# Designing a minibinder against a Hymenobacter EFTu/EF1A C-terminal domain protein

The target is a translation elongation factor EFTu/EF1A C-terminal domain-containing protein from Hymenobacter.

Target sequence: MKNSETKRLELDFTCSLPEVRLRPGLRTSVWAEDAPEYCTPCEFQQVAGSSAPVRVKVVVLDPDDRITERYVHATFYFGHPGRIVGYGQLVALVGEED

Starting binder sequence: SVKELEKQLDEAIEKLVRGKAKNLSKYSVEIYKTINELYNSGVSPSKIQELLRRFAEKWLKKVKLSPSEEKTIREFLEKIIDSVPNVLPPQ

A model of the two together, with the target as the first chain:
Amino acid sequence: MKNSETKRLELDFTCSLPEVRLRPGLRTSVWAEDAPEYCTPCEFQQVAGSSAPVRVKVVVLDPDDRITERYVHATFYFGHPGRIVGYGQLVALVGEED
Amino acid sequence: SVKELEKQLDEAIEKLVRGKAKNLSKYSVEIYKTINELYNSGVSPSKIQELLRRFAEKWLKKVKLSPSEEKTIREFLEKIIDSVPNVLPPQ
């Protein structure tokens, strides 16, 4: 997915709902732990490993440019507000399509 | 009630669309919360997607938007809609 409004996040991810299958193409939403008032759609693109934490790459819609380099090491929650499917710590923001 | 939650969802989508592609991640929170409330009230994920599509198309037709605003909003809402069955398993 290529848009001028997307960000690519590399995270160490833990799935916390066993009924959710972590796979490339999984679509959900994401928010930073300290900013739950901002939630945005995302899609898992790459899943590497079999035991938590799993290294993932996630494409996030960020048209308001709220996810910046200062969130490196911060915790992000995935799912819908009120229904968390997983969480991860941001390892890096990867340049678009890098 | 389910009827009140449907109205709440409709209003949340209206607010997002009337924001004209600004603050999308802020407006989405009420949409996601209302989706969860509908589900907890027994509404199926596929029915929730139907409601979201119906309300999205209504407001995208009613609100005057530039082509780029419409594209951005439509893409954002489509991705919200697509996430529903991944977070909310069928009952």

Nothing here has been measured in a laboratory; all structures and effects on binding are a model's predictions.

1. Tyr32, on the binder's helix 2, rests against target Ser29, Cys39, His80 and Pro81. Is binding enhanced by the Y32F variant? Prediction: No, it is essentially unaltered. Phenylalanine keeps the same neighbours, suggesting that the ring matters more than the hydroxyl. Binder Asn36 and Leu88 lose contacts at no evident cost. The starting design remains the parent sequence, on which new variants are built.

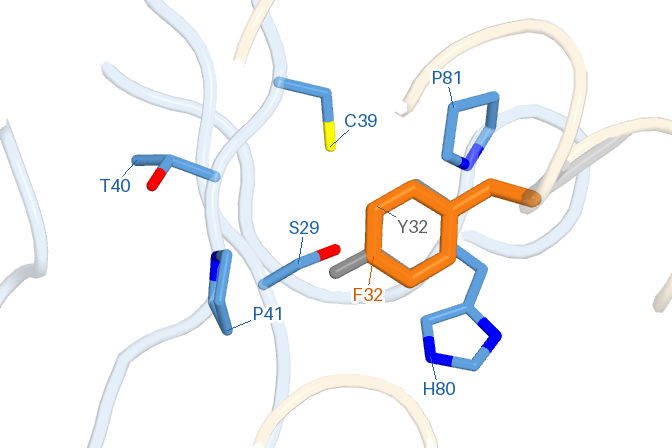
Y32F, with the old side chain gray, the new one orange, and target residues including Ser29, Cys39, His80 and Pro81 blue. Each close-up shows one of several predicted models, with close polar atoms joined by dashes; some don't hold up in repeat predictions, and the text doesn't count them.

2. Binder Val29, on helix 2, lies against Glu37 and Tyr38 in a target loop. Would V29L disrupt binding? Prediction: Yes, binding is weakened. Leucine trades Tyr38 for target Pro81, and although contacts form elsewhere, the backbone hydrogen bond between binder Ser25 and target Cys39 disappears. The longer side chain may shift how the helix sits.

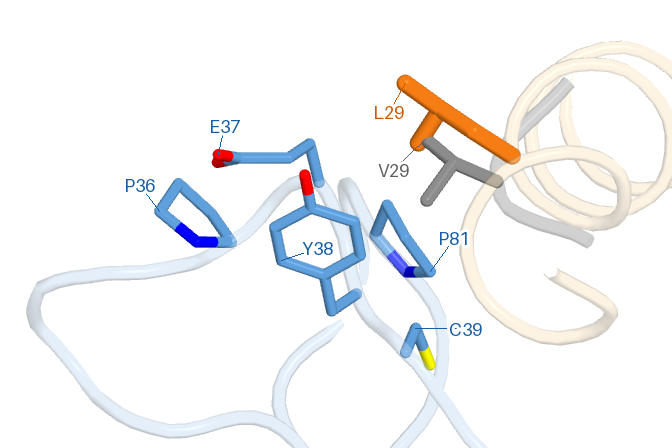
V29L beside target Glu37, Tyr38 and Pro81.

3. Ser25, early in binder helix 2, touches target Tyr38 and Cys39, bonding backbone to backbone with the latter. Claim: S25R binds better than the parent sequence. Agree or disagree? Prediction: Disagree; it binds far worse. The model finds no reliable bound arrangement, so its contacts are unknown. Arginine is probably too large for a spot where the backbones approach so closely.

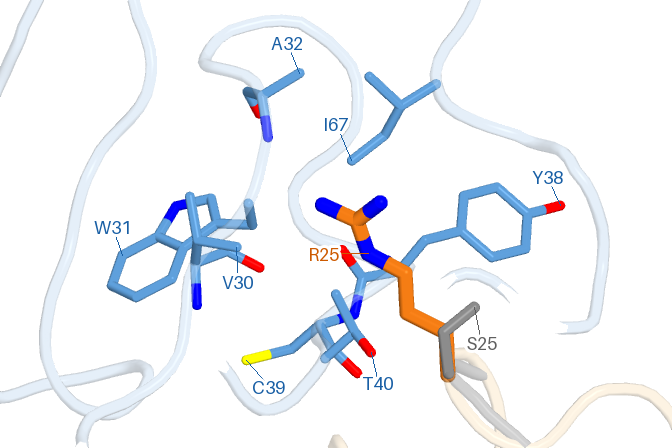
S25R laid onto the parent sequence's pose, near target Trp31, Tyr38, Cys39 and Thr40.

4. V29P replaces the binder valine that touches target Glu37 and Tyr38. Is it expected to increase affinity? Prediction: No; a large decrease is expected. Proline meets target Glu37 and Cys39, while binder Phe76 loses touch with target Thr40 and Leu61. Lacking a backbone amide hydrogen, proline may distort helix 2 and unsettle the wider interface.

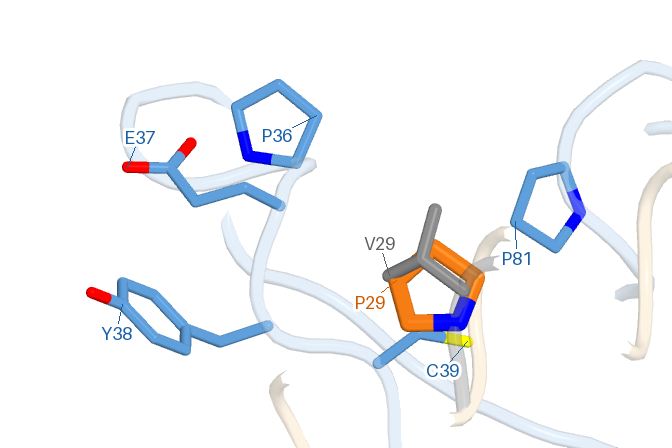
V29P beside target Glu37, Tyr38 and Cys39.

5. Binder Leu24, at the start of helix 2, leans on target Pro63, and its backbone hydrogen-bonds to target Asp64. Is it correct to say that L24Y outperforms the parent sequence? Prediction: Incorrect; it underperforms by a wide margin. The variant cannot be placed on the target with any certainty. One possibility is that the rigid ring does not fit where leucine does.

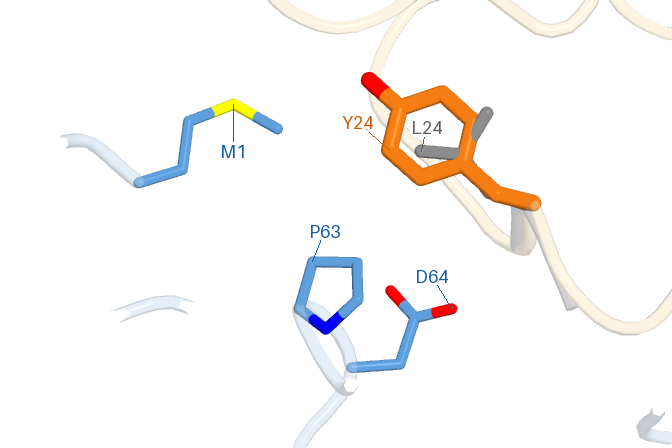
L24Y with target Met1, Pro63 and Asp64.

6. Tyr39, farther along binder helix 2, only grazes target Arg83. Does Y39L strengthen or weaken binding? Prediction: It weakens it. Leucine makes no lasting target contact, and hydrogen bonds from binder Ser83 to target His80 and from binder Val87 to target Arg83 vanish. Tyrosine may help position helix 4, which carries those binder residues.

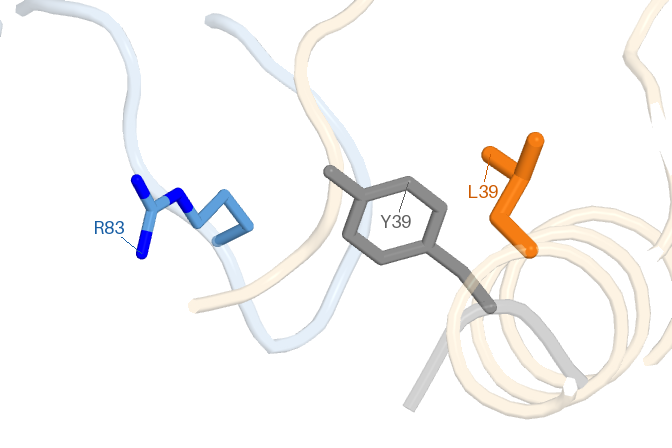
Y39L with target Arg83.

7. Ser83, on binder helix 4, touches Thr28 in a target strand and hydrogen-bonds to target His80. Is binding enhanced by S83T? Prediction: Yes, it is enhanced. Threonine keeps these interactions and also meets target Arg27, while binder Tyr32 gains a hydrogen bond to target Ser29. The added methyl group probably fills spare room without sacrificing the hydroxyl. This variant becomes the parent sequence.

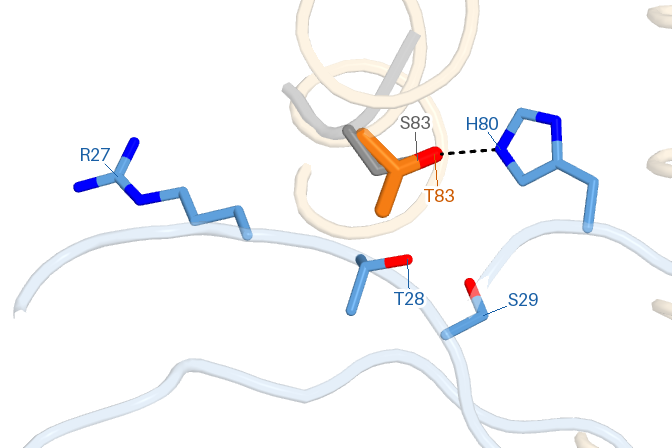
S83T among target Arg27, Thr28, Ser29 and His80.

8. Binder Lys33, on helix 2, rests on Pro81 in a target loop. Would K33R disrupt binding? Prediction: No, binding looks undisturbed. Arginine retains the positive charge but only brushes Pro81, so a snug contact here seems dispensable. The parent sequence keeps lysine.

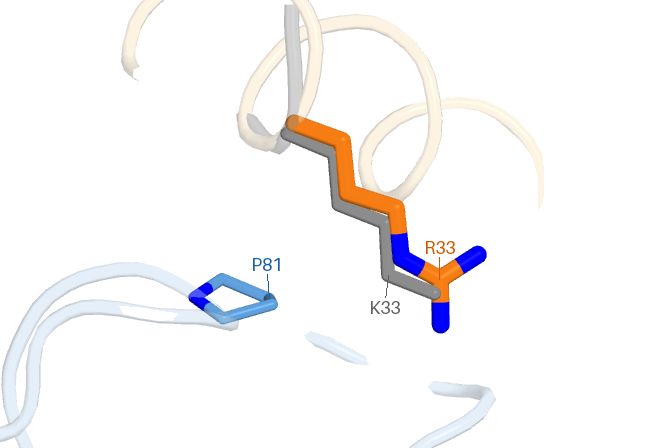
K33R with target Pro81.

9. Glu75, on binder helix 4, makes only glancing contact with target Leu61. Claim: E75Q is a better binder than the parent sequence. Agree or disagree? Prediction: Disagree; it is about equal. Glutamine just reaches target Glu5. Removing a negative charge near that glutamate might seem helpful, but the position is probably too peripheral to matter.

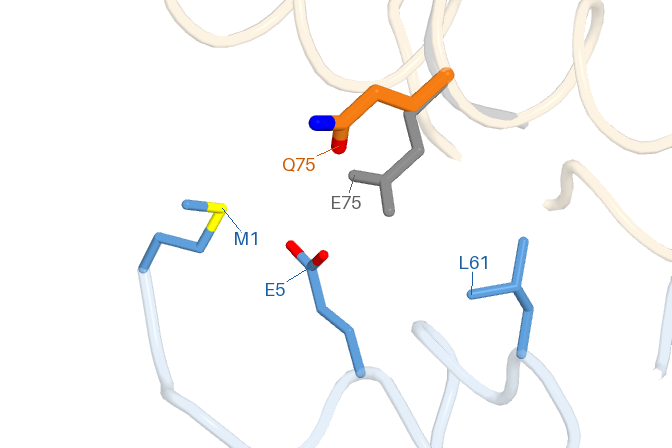
E75Q with target Met1, Glu5 and Leu61.

10. Binder Ser25 sits against target Tyr38 and shares a backbone hydrogen bond with target Cys39. Is S25W expected to increase affinity? Prediction: No; a steep drop is expected. Tryptophan contacts target Tyr38 and Arg66, while binder Asn23 and Leu24 lose their hydrogen bonds to the target loop bearing Asp64 and Arg66. As with arginine, excess bulk is the likely problem.

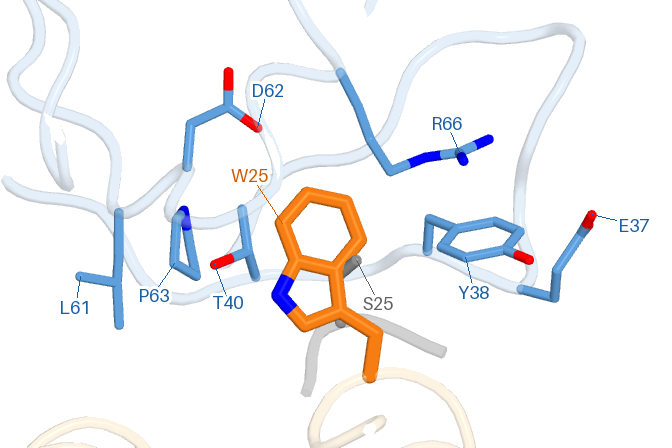
S25W near target Tyr38, Pro63 and Arg66.

11. Phe76, on binder helix 4, covers a largely nonpolar patch formed by target Thr40, Pro41, Leu61 and Pro63. Is it correct to say that F76W outperforms the parent sequence? Prediction: Incorrect; performance is on par. Tryptophan covers the same patch, while binder Leu24, Ser28 and Asn36 lose hydrogen bonds. Any benefit of the larger ring may be offset by those losses. Phenylalanine stays.

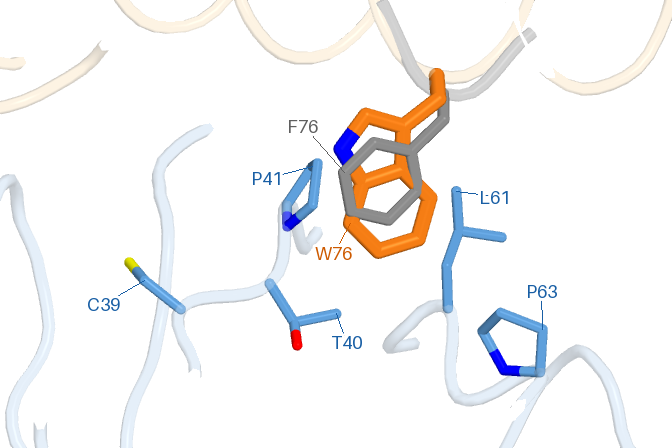
F76W beside target Thr40, Pro41, Leu61 and Pro63.

12. Binder Ile35, on helix 2, scarcely reaches target His80. Does I35H strengthen or weaken binding? Prediction: It weakens it greatly. Histidine presses against His80 and hydrogen-bonds to it, but binder Asn36 loses its own bond to that residue, and binder Asn86 its bond to target Arg27. Isoleucine may provide hydrophobic support within the binder that a polar ring cannot.

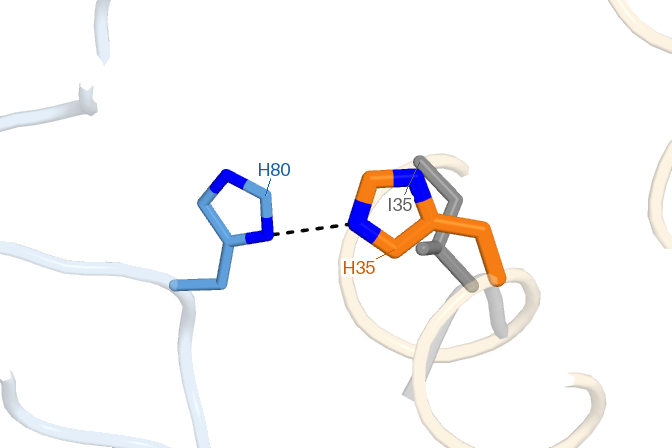
I35H with target His80.

13. E75S shortens binder Glu75, which skims target Leu61. Is binding enhanced by this substitution? Prediction: No, it is essentially unaltered. Serine has no persistent contact with the target, suggesting that neither the length nor the charge of glutamate is needed.

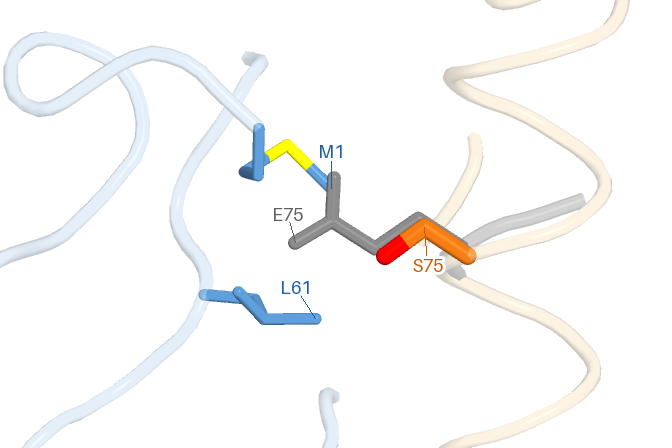
E75S with target Met1 and Leu61.

14. S25T adds a methyl group to the binder serine that touches target Tyr38 and bonds to the backbone of target Cys39. Would it disrupt binding? Prediction: No, binding looks undisturbed. Threonine keeps the backbone bond and nestles among target Tyr38, Cys39, Thr40 and Pro63. Binder Asn23 and Leu24 lose the same hydrogen bonds as in S25W, so those losses alone seem unable to explain the tryptophan result. Size fits the pattern better. Serine is retained.

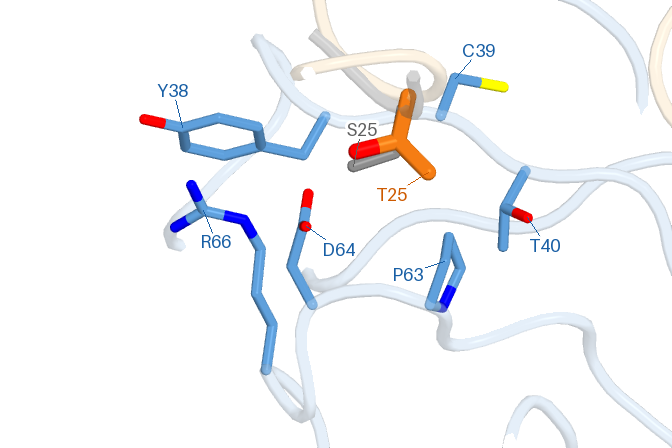
S25T among target Tyr38, Cys39, Thr40 and Pro63.

15. Binder Ile35 has only a faint contact with target His80. Claim: I35S binds better than the parent sequence. Agree or disagree? Prediction: Disagree; it binds much worse. Serine makes no stable target contact, and binder Tyr32 and Asn36 lose hydrogen bonds across the interface. Since both small and large polar replacements fare poorly, isoleucine's hydrophobic bulk probably holds its neighbours in place.

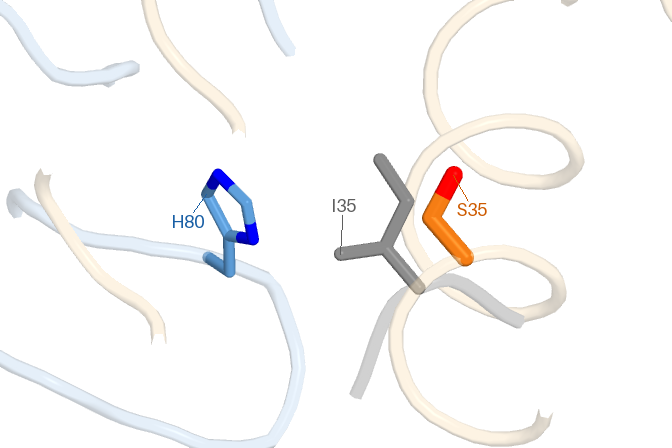
I35S with target His80.

16. Asn86, on binder helix 4, lies against target Leu26 and Arg27 and hydrogen-bonds to the latter's backbone. Is N86D expected to increase affinity? Prediction: Yes, an increase is expected. Aspartate preserves those contacts and forms salt bridges with target Arg23 and Arg27, although binder Asp82 gives up its bridge to Arg27. A negative charge in nearly the same shape appears to suit this basic patch. The substitution joins S83T in the parent sequence.

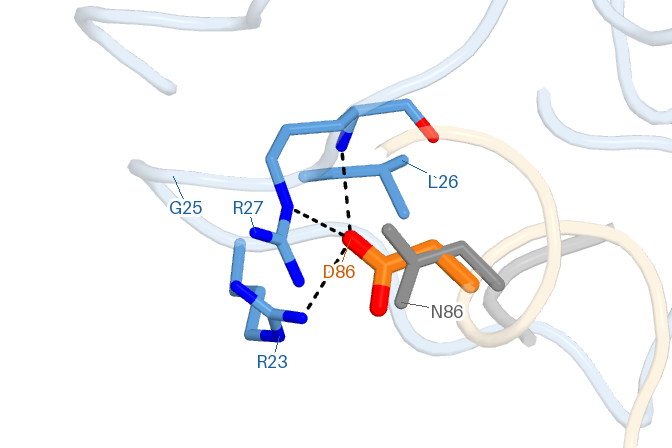
N86D beside target Arg23, Leu26 and Arg27.

17. Binder Asn36, on helix 2, hydrogen-bonds to the backbone of target Pro81. Is it correct to say that N36V outperforms the parent sequence? Prediction: Incorrect; the two are on par. Valine instead leans on target His80, Gly82 and Arg83. Binder Val29 gains contact with target Tyr38, and binder Tyr32 loses its bond to target Ser29. Added packing may balance the lost hydrogen bonds. Asparagine stays.

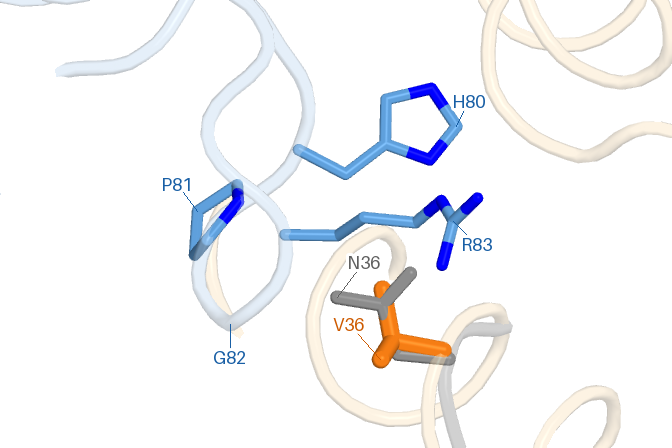
N36V with target His80, Pro81, Gly82 and Arg83.

18. E75R reverses the charge of binder Glu75, which lightly touches target Leu61. Does it strengthen or weaken binding? Prediction: Neither; binding stays about the same. Arginine lies more fully against Leu61, to no apparent benefit. With negative, neutral and positive residues faring alike, charge here seems unimportant, and glutamate remains.

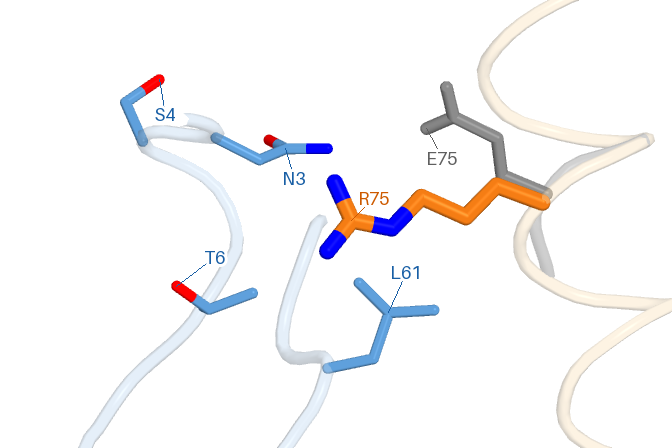
E75R with target Asn3, Ser4, Thr6 and Leu61.

19. Binder Thr83 fits against target Arg27 and Thr28 and hydrogen-bonds to target His80. Is binding enhanced by T83Q? Prediction: No, it is diminished. Glutamine keeps those partners and adds hydrogen bonds to target Ser29 and the Thr28 backbone, so the contacts do not explain the decline. Burying and immobilizing a longer polar side chain may cost more than the bonds repay.

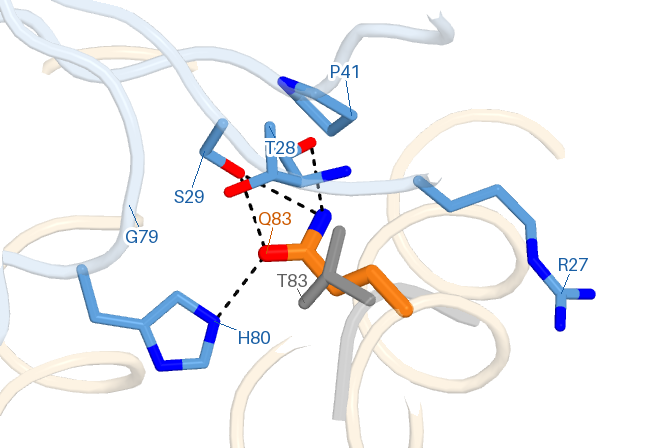
T83Q among target Arg27, Thr28, Ser29 and His80.

The best design overall is S83T/N86D. It is predicted to bind far better than the starting design, and its interface is modelled with confidence.

Final binder sequence: SVKELEKQLDEAIEKLVRGKAKNLSKYSVEIYKTINELYNSGVSPSKIQELLRRFAEKWLKKVKLSPSEEKTIREFLEKIIDTVPDVLPPQ

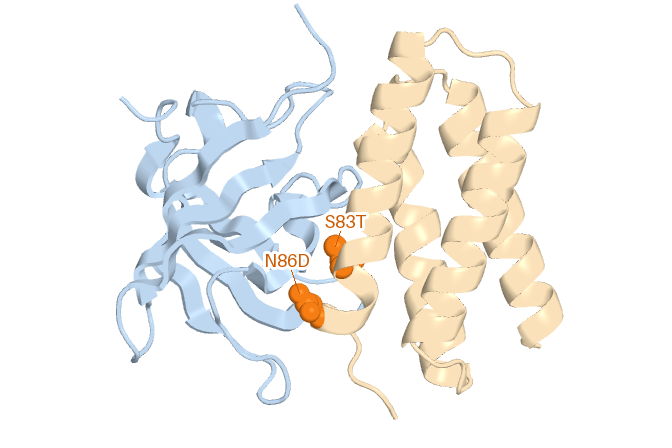
The final complex, with the target pale blue, the binder pale orange and the S83T/N86D side chains as orange spheres.

The predictions favor a binder that meets this target with helices 2 and 4. On helix 4, they favor a compact hydroxyl-bearing residue at position 83, with threonine the best tried, between target Arg27, Thr28 and His80. Aspartate at 86 complements target Arg23 and Arg27, and either phenylalanine or tryptophan at 76 covers the patch around target Pro41 and Leu61.

On helix 2, they favor leucine at 24, a small serine or threonine at 25 whose backbone can pair with target Cys39, valine at 29, and an aromatic ring at 32. Binder Ile35 and Tyr39 are worth keeping despite their slight contact with the target. Positions 33, 36 and 75 accept the replacements tried but gain nothing from them.

The changes to avoid, by these predictions, are tyrosine at 24, bulky residues at 25, leucine or proline at 29, polar residues at 35, leucine at 39 and glutamine at 83. Extra contacts alone are a poor guide: the predicted gains come from small substitutions that keep a residue's existing interactions while adding close packing or a complementary charge.